The target is a protein adenylyltransferase from Methanotrichaceae, possibly a single domain of it.

Target sequence: MGTEMTGSNKEEEGSLDEILYILSKNKPVLAERYKVKSLGVFGSQVRGEARRDSDVDILVEFEETPDLFRFMDLEDDLVALLRRRVDLVTKRALKGNIGKRILSEVVEV

Starting nanobody, numbered sequentially along the chain: QVQLQESGGGLVQAGGSLRLSCAASGSISSFYFMTWYRQAPGKQREWVATMTSDGRIWYASSVEGRFTLSRDNAKNTVYLQMNSLKPEDTAVYYCNLDRRYRDYWGQGTQVTVSS

This is the structural model for those sequences.
């Protein structure tokens, strides 16, 4: 009935908690610099399917829509904060059934 | 167990400068973030500046251009150079070292800027 977990390889719940902690602690920085209104984590991290090298899927909403360069700067800062690859998605970009699934699973920071 | 001690606060006239130090009892090279906060009487704590382990530095808009964050890994110390000080900068300044779920705080150092 399922695989016995060994050692450090099976602490992925701690990985989501770590991601949420880092984002929560730095939300004031991101709000000041990028006018971030809300942040959330979705995808494999929240479904418990993430591997150690999985990207972190982040859903963002802005008070003021940034240009492309500002958006890319935010993504770079998130990579630096998390020390992980980041796939940054705006709430405005969500569409259809895929968007509904993301909104249903997202864990807000 | 890392212990932090802030120093360098004091009374200064507007337009003056101070350098705050945050000395750690252990290595700072492995921290995720080093952050300065400040808190004036009757106000909520305010973010001032953050340095990441890879050397990125961010400043609050109220201090950008006037404050400079730096570190000396050999001395396990982070510095906040504060120039062109204003009465609005009056606060207790706190150093925070974040090391993967482990927050370490100093006791704070008072900065008072007279007009």
């Amino acid at each position: 009935m399922g695989t016995e977990m060994t050692g450090s390889n099976k602490e992925e719940e701690g990985s989501l908690d770590e991601i949420l902690y880092i984002l929560s602690k730095n939300k004031p920085v991101l709000a000041e610099r990028y006018k971030v209104k809300s942040l959330g984590v979705f995808g494999s991290q929240v479904r418990g399917e993430a591997r150690r090298d999985s990207d972190v899927d982040i859903l963002v909403e802005f008070e003021e829509t940034p240009d492309l360069f500002r958006f890319m700067d935010l993504e770079d800062d998130l990579v630096a904060l998390l020390r992980r690859r980041v796939d940054l998605v705006t709430k405005r970009a969500l569409k259809g059934n895929i968007g509904k699934r993301i909104l249903s699973e997202v864990v807000e920071v | 167990q890392v212990q932090l001690q802030e120093s360098g606060g004091g009374l200064v006239q507007a337009g003056g400068s101070l350098r705050l130090s945050c000395a750690a009892s252990g290595s700072i090279s492995s921290f995720y973030f080093m952050t300065w906060y400040r808190q004036a009487p009757g106000k909520q704590r305010e973010w001032v500046a953050t340095m990441t382990s890879d050397g990125r530095i961010w400043y609050a808009s109220s201090v950008e251009g006037r404050f400079t964050l730096s570190r000396d890994n050999a001395k396990n110390t982070v510095y906040l150079q504060m120039n062109s000080l204003k009465p609005e900068d009056t606060a207790v300044y706190y150093c925070n070292l974040d090391r993967r779920y482990r927050d370490y705080w100093g006791q704070g150092t008072q900065v008072t800027v007279s007009s």

All structures and outcomes here are computed predictions, untested by experiment.

## Step 1: Position 56

Q: In the binder's CDR2, Arg56 forms a salt bridge with target Asp77 and rests against Asp76 and Ala80. Is Arg56 to Lys predicted to enhance affinity, reduce it, or be neutral?

A: Neutral, so the starting design remains the incumbent, the best so far. Lysine drops the packing but keeps the salt bridge, which probably makes it an adequate substitute.

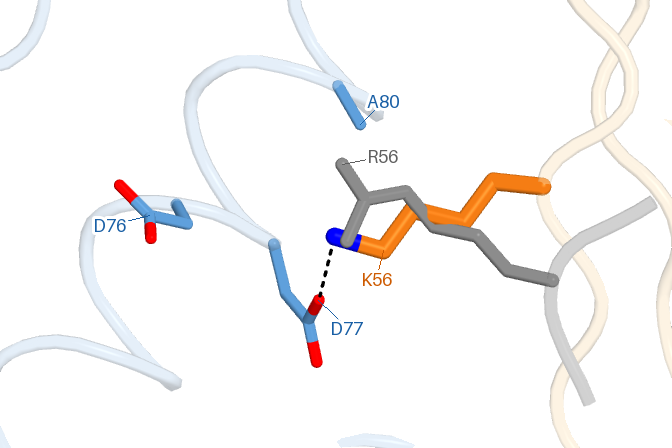
Arg56 to Lys near Asp76, Asp77 and Ala80, with the old side chain gray, the new one orange and target residues blue. Each close-up shows one of several predicted models, with close polar atoms joined by dashes; the text follows the consensus of the predictions, so the two can differ.

## Step 2: Position 32

Q: Tyr32 in CDR1 hydrogen-bonds to target Glu18 and contacts Ile22. Could you tell me whether Tyr32 to Glu tends to improve or spoil predicted binding?

A: It tends to improve it, and joins the incumbent. The glutamate makes no lasting target contact, so the contacts do not explain the gain.

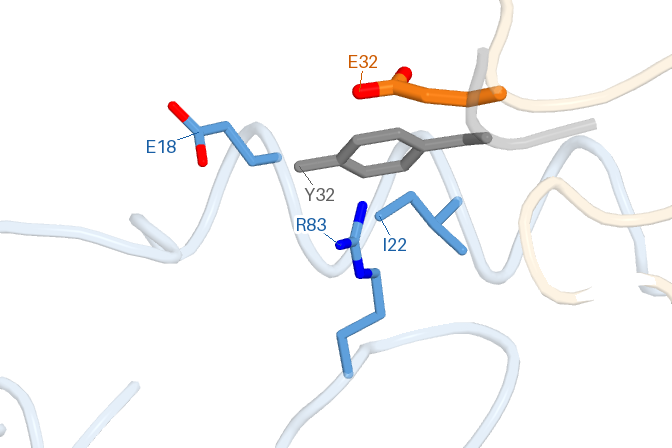
Tyr32 to Glu, with target Glu18, Ile22 and Arg83.

## Step 3: Position 56

Q: Arg56 still pairs with target Asp77 and touches Ala80. Any predicted binding benefit from Arg56 to Thr?

A: None, it is a major liability. The complex can no longer be modelled with confidence. Threonine may be too short to reach this helix.

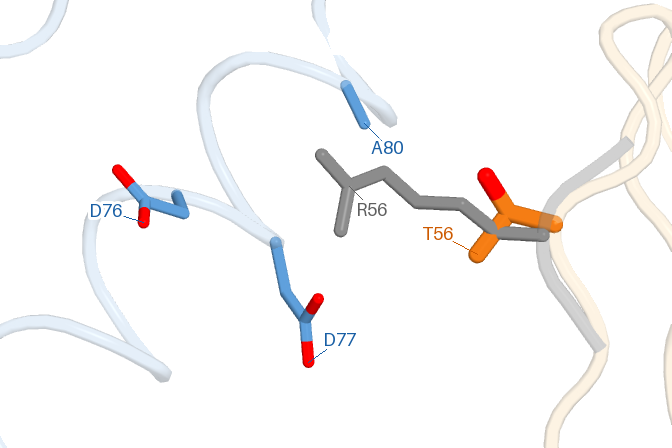
Arg56 to Thr, overlaid on the earlier pose, with target Asp76, Asp77 and Ala80.

## Step 4: Position 56

Q: Should Arg56 to Tyr, replacing that same link to target Asp77 and Ala80, count as a predicted gain of binding?

A: Yes, and it is carried forward. Tyrosine lies against Ala80, which binder Trp58 now also touches, while binder Phe33 reaches target Asn26. Reach and packing seem to matter more here than positive charge.

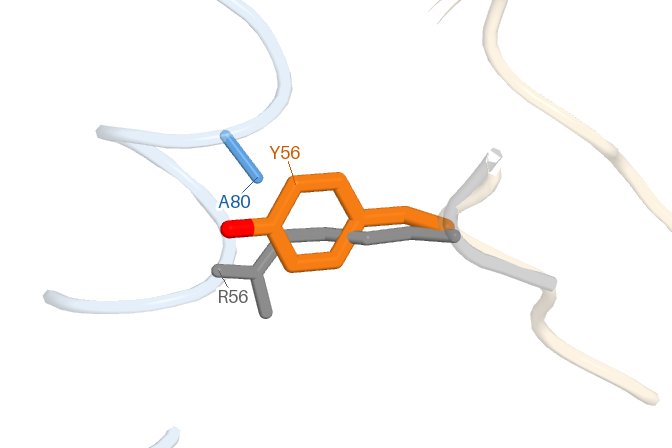
Arg56 to Tyr beside target Ala80, with the old binder overlaid on the new pose.

## Step 5: Positions 33 and 103

Q: Phe33 in CDR1 contacts target Ile22 and Asn26, and Asp103 in CDR3 forms a salt bridge with Lys25. Which predicted bin suits Phe33 to Thr plus Asp103 to Ala: stronger, weaker or unchanged?

A: Weaker by far, with no reliable pose. A ring and a charge pair vanish together, so neither can be singled out.

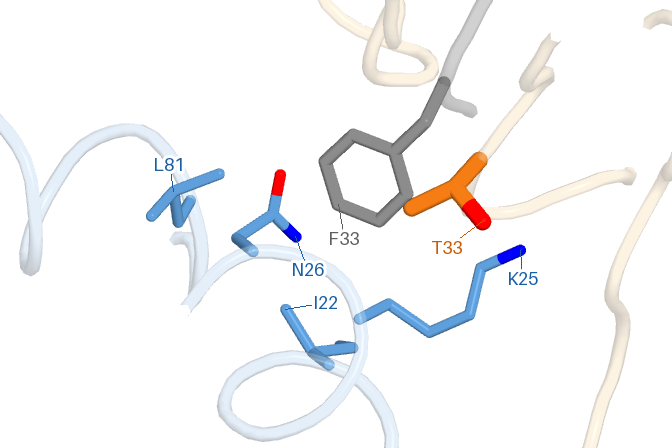
Phe33 to Thr, with target Ile22, Lys25, Asn26 and Leu81.

## Step 6: Position 57

Q: Ile57 in CDR2 has no persistent target contact. Suppose Ile57 to Thr were present. Would predicted binding be poorer?

A: Yes, much poorer, and the binder's placement becomes uncertain. Contacts offer no explanation, though isoleucine may brace its interface neighbours, Tyr56 and Trp58.

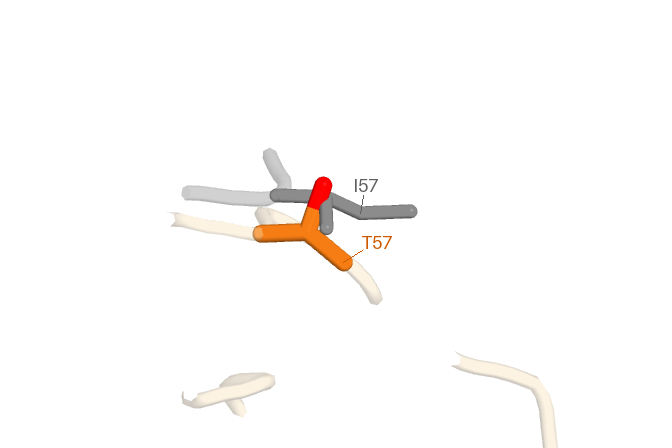
Ile57 to Thr, with no target residue near enough to draw.

## Step 7: Positions 56 and 103

Q: Tyr56 touches target Ala80, and Asp103 pairs with Lys25. How would you classify the predicted effect on affinity of Tyr56 to Ala with Asp103 to Asn?

A: Affinity-reducing. Ala56 has no stable contact, Asn103 only grazes target Tyr21 and Lys25, and binder Trp47 leaves target Pro28. Lost packing, lost charge or both could be responsible.

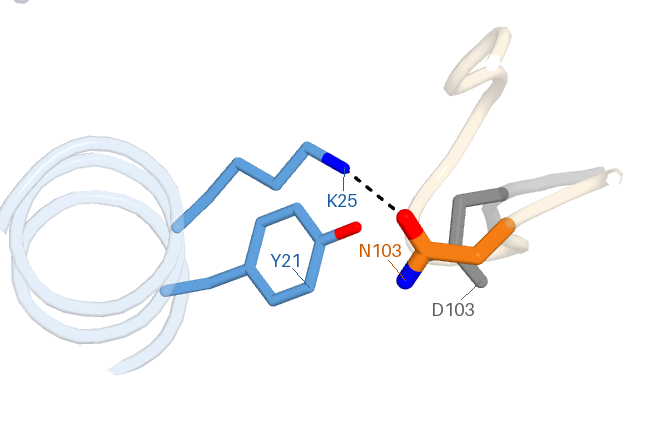
Asp103 to Asn, with target Tyr21 and Lys25.

## Step 8: Position 54

Q: Asp54 in CDR2 makes a salt bridge with Arg83 in a target loop. Would you expect Asp54 to Gln to improve or spoil binding?

A: It is predicted to do neither, so Asp54 stays. Glutamine hydrogen-bonds to Arg83 and packs against it, apparently compensating for the missing charge.

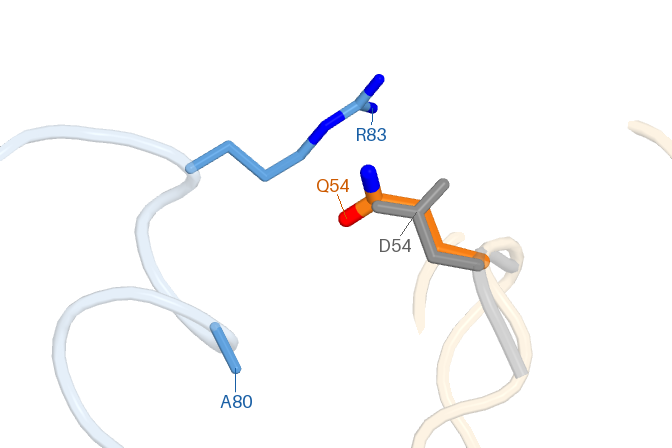
Asp54 to Gln, with target Ala80 and Arg83.

## Step 9: Position 98

Q: Asp98 in CDR3 sits against target Tyr21 and Lys25, with a hydrogen bond to the first and a salt bridge to the second. Any predicted benefit from Asp98 to Met?

A: None, it is a severe liability that leaves no dependable pose. Methionine gives up both polar links, and its length may crowd the site.

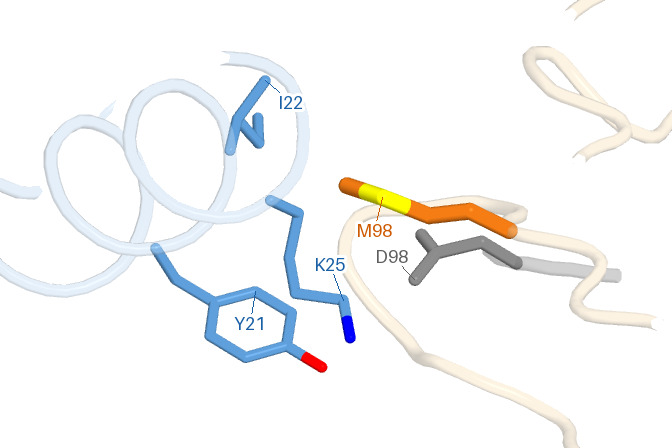
Asp98 to Met, with target Tyr21, Ile22 and Lys25.

## Step 10: Position 98

Q: Is Asp98 to Phe, at that same contact with target Tyr21 and Lys25, a predicted gain-of-binding variant?

A: No, it loses heavily, again without a trustworthy pose. A ring could in principle stack on Tyr21, but there seems to be no room for a large hydrophobic group.

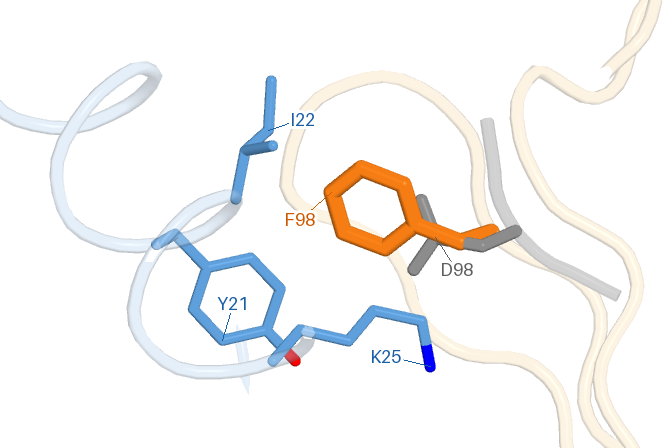
Asp98 to Phe, with target Tyr21, Ile22 and Lys25.

## Step 11: Position 33

Q: Phe33 rests on target Ile22 and Asn26. Where does Phe33 to Val sort: predicted stronger, weaker or unchanged?

A: Much weaker, and the binding mode is unresolved. Valine is hydrophobic but probably too small to cover the surface that the ring does.

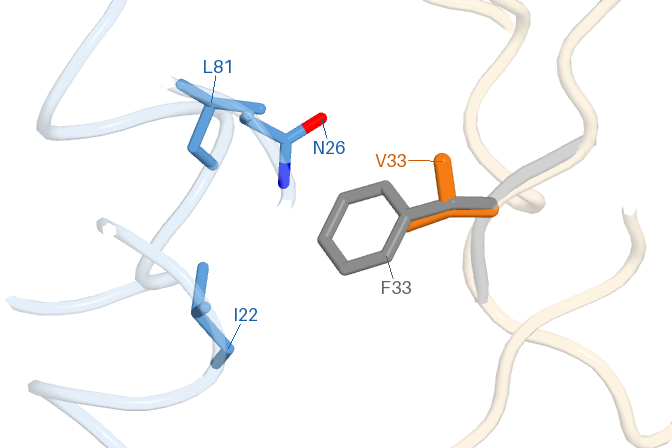
Phe33 to Val, overlaid on the earlier pose, with target Ile22, Asn26 and Leu81.

## Step 12: Positions 58 and 98

Q: Trp58 in CDR2 contacts target Val29, Arg33, Asp77, Ala80 and Leu81, hydrogen-bonding to Asp77. Asp98 holds Tyr21 and Lys25. Suppose Trp58 to Met and Asp98 to Gly were both present. Would predicted binding be poorer?

A: No, better, and both enter the incumbent. Met58 keeps Val29, Asp77 and Leu81, while Gly98 only brushes Tyr21. Binder Phe33 gains Tyr21 and Lys25, and Asp54 packs against Arg83. Smaller residues may let the surfaces settle together, although the credit cannot be divided between the mutations.

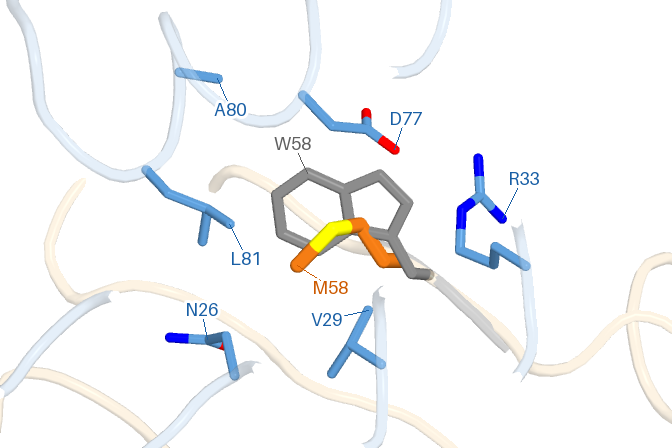
Trp58 to Met, with target Val29, Arg33, Asp77, Ala80 and Leu81.

## Step 13: Position 99

Q: Arg99 in CDR3 hydrogen-bonds through its backbone to target Tyr21. Is Arg99 to Tyr modelled as affinity-enhancing, affinity-reducing or neutral?

A: Strongly affinity-reducing. Tyr99 scarcely meets Tyr21, and binder Tyr101 replaces Arg100 against that ring. The loop probably shifts, showing how a backbone contact can depend on the side chain.

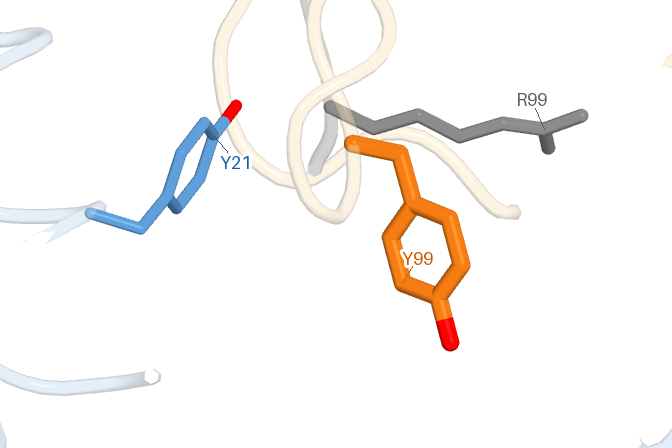
Arg99 to Tyr, with target Tyr21.

## Step 14: Position 100

Q: Arg100 in CDR3 hydrogen-bonds to the backbone of target Gly14 and lies along Asp17, Glu18 and Tyr21. Could you say whether Arg100 to Asn improves or spoils predicted binding?

A: It tends to spoil it. Asparagine holds no steady contact, probably lacking the length and charge for this acidic patch. A few contacts form elsewhere, but binder Asp54 loses target Arg83 and Phe33 loses Tyr21.

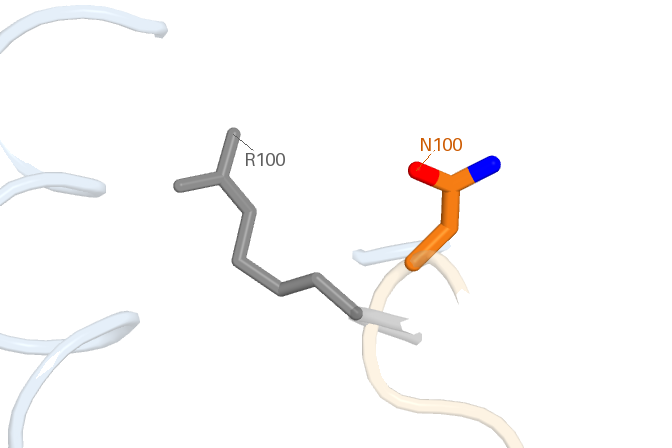
Arg100 to Asn, with the old binder overlaid on the new pose and no target residue near enough to draw.

## Step 15: Position 33

Q: Phe33 now spans target Tyr21, Ile22, Lys25 and Asn26. Any predicted benefit from Phe33 to Leu?

A: None, the penalty is large and no convincing pose emerges. Leucine fares badly just as valine does, suggesting that the broad, flat ring matters beyond hydrophobicity alone.

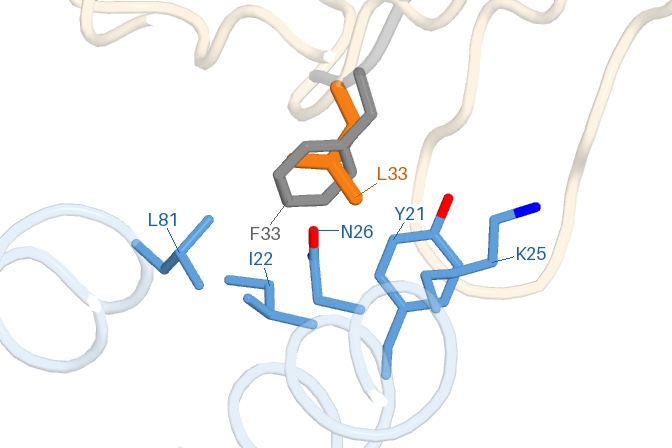
Phe33 to Leu, with target Tyr21, Ile22, Lys25, Asn26 and Leu81.

## Step 16: Position 32

Q: Binder Glu32 lies near the like charge of target Glu18. Should Glu32 to Leu count as a predicted gain of binding?

A: No, it is a large loss. Leucine touches target Tyr21, while binder Asp54 stops packing against Arg83. The contacts do not account for so steep a drop, but glutamate outdoes both leucine and tyrosine, so this position may prefer a strongly polar residue.

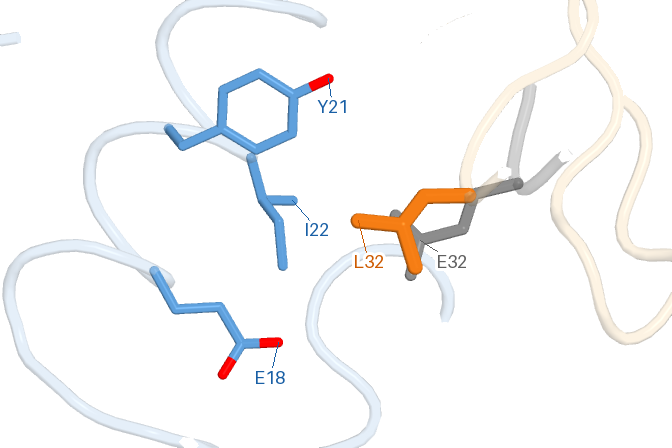
Glu32 to Leu, with target Glu18, Tyr21 and Ile22.

## Step 17: Positions 54 and 56

Q: Asp54 packs and pairs with target Arg83, while Tyr56 hydrogen-bonds to Asp77 and touches Ala80. Does Asp54 to Pro with Tyr56 to Asn sort as predicted stronger, weaker or unchanged?

A: Far weaker, with no well-defined pose. Proline may distort CDR2 and asparagine may fall short of the helix, but their effects cannot be separated.

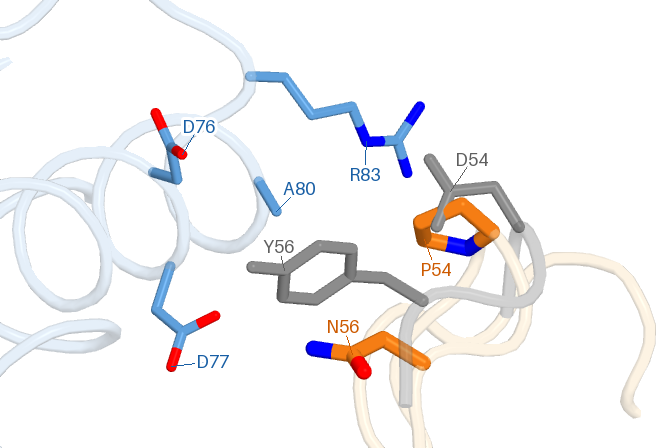
Asp54 to Pro and Tyr56 to Asn, with target Asp76, Asp77, Ala80 and Arg83.

## What the predictions favor

The best design comes from step 12 and carries Tyr32 to Glu, Arg56 to Tyr, Trp58 to Met and Asp98 to Gly. Its interface is confidently modelled, and it is predicted to bind far better than the start.

Final sequence: QVQLQESGGGLVQAGGSLRLSCAASGSISSFEFMTWYRQAPGKQREWVATMTSDGYIMYASSVEGRFTLSRDNAKNTVYLQMNSLKPEDTAVYYCNLGRRYRDYWGQGTQVTVSS

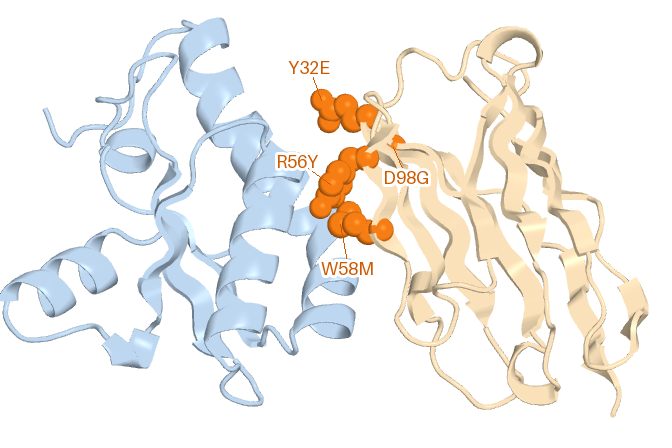
The final complex, with the target pale blue, the binder pale orange and the mutated side chains as orange spheres.

On the target helix bearing Tyr21 and Lys25, the predictions favor an aromatic ring at binder position 33, Arg99 to preserve the backbone bond, and a long, positive Arg100 beside target Asp17 and Glu18. Binder Asn96 and Asp103 engage Lys25, although neither is changed alone.

Around target Asp77, Ala80 and Leu81, they favor a long side chain at binder position 56, with tyrosine the best tried, and Met58 in combination with Gly98. Target Arg83 suits a polar partner at position 54, either aspartate or glutamine. The framework contributes too, with Trp47 on target Pro28 and Val29 and Ser61 bonded to target Glu32, though neither is varied.

The predictions argue against smaller, nonaromatic residues at binder position 33, short ones at 56 or 100, and bulky hydrophobic ones at 98. They also favor keeping binder Glu32 and Ile57, which matter despite making no steady favorable contact with the target.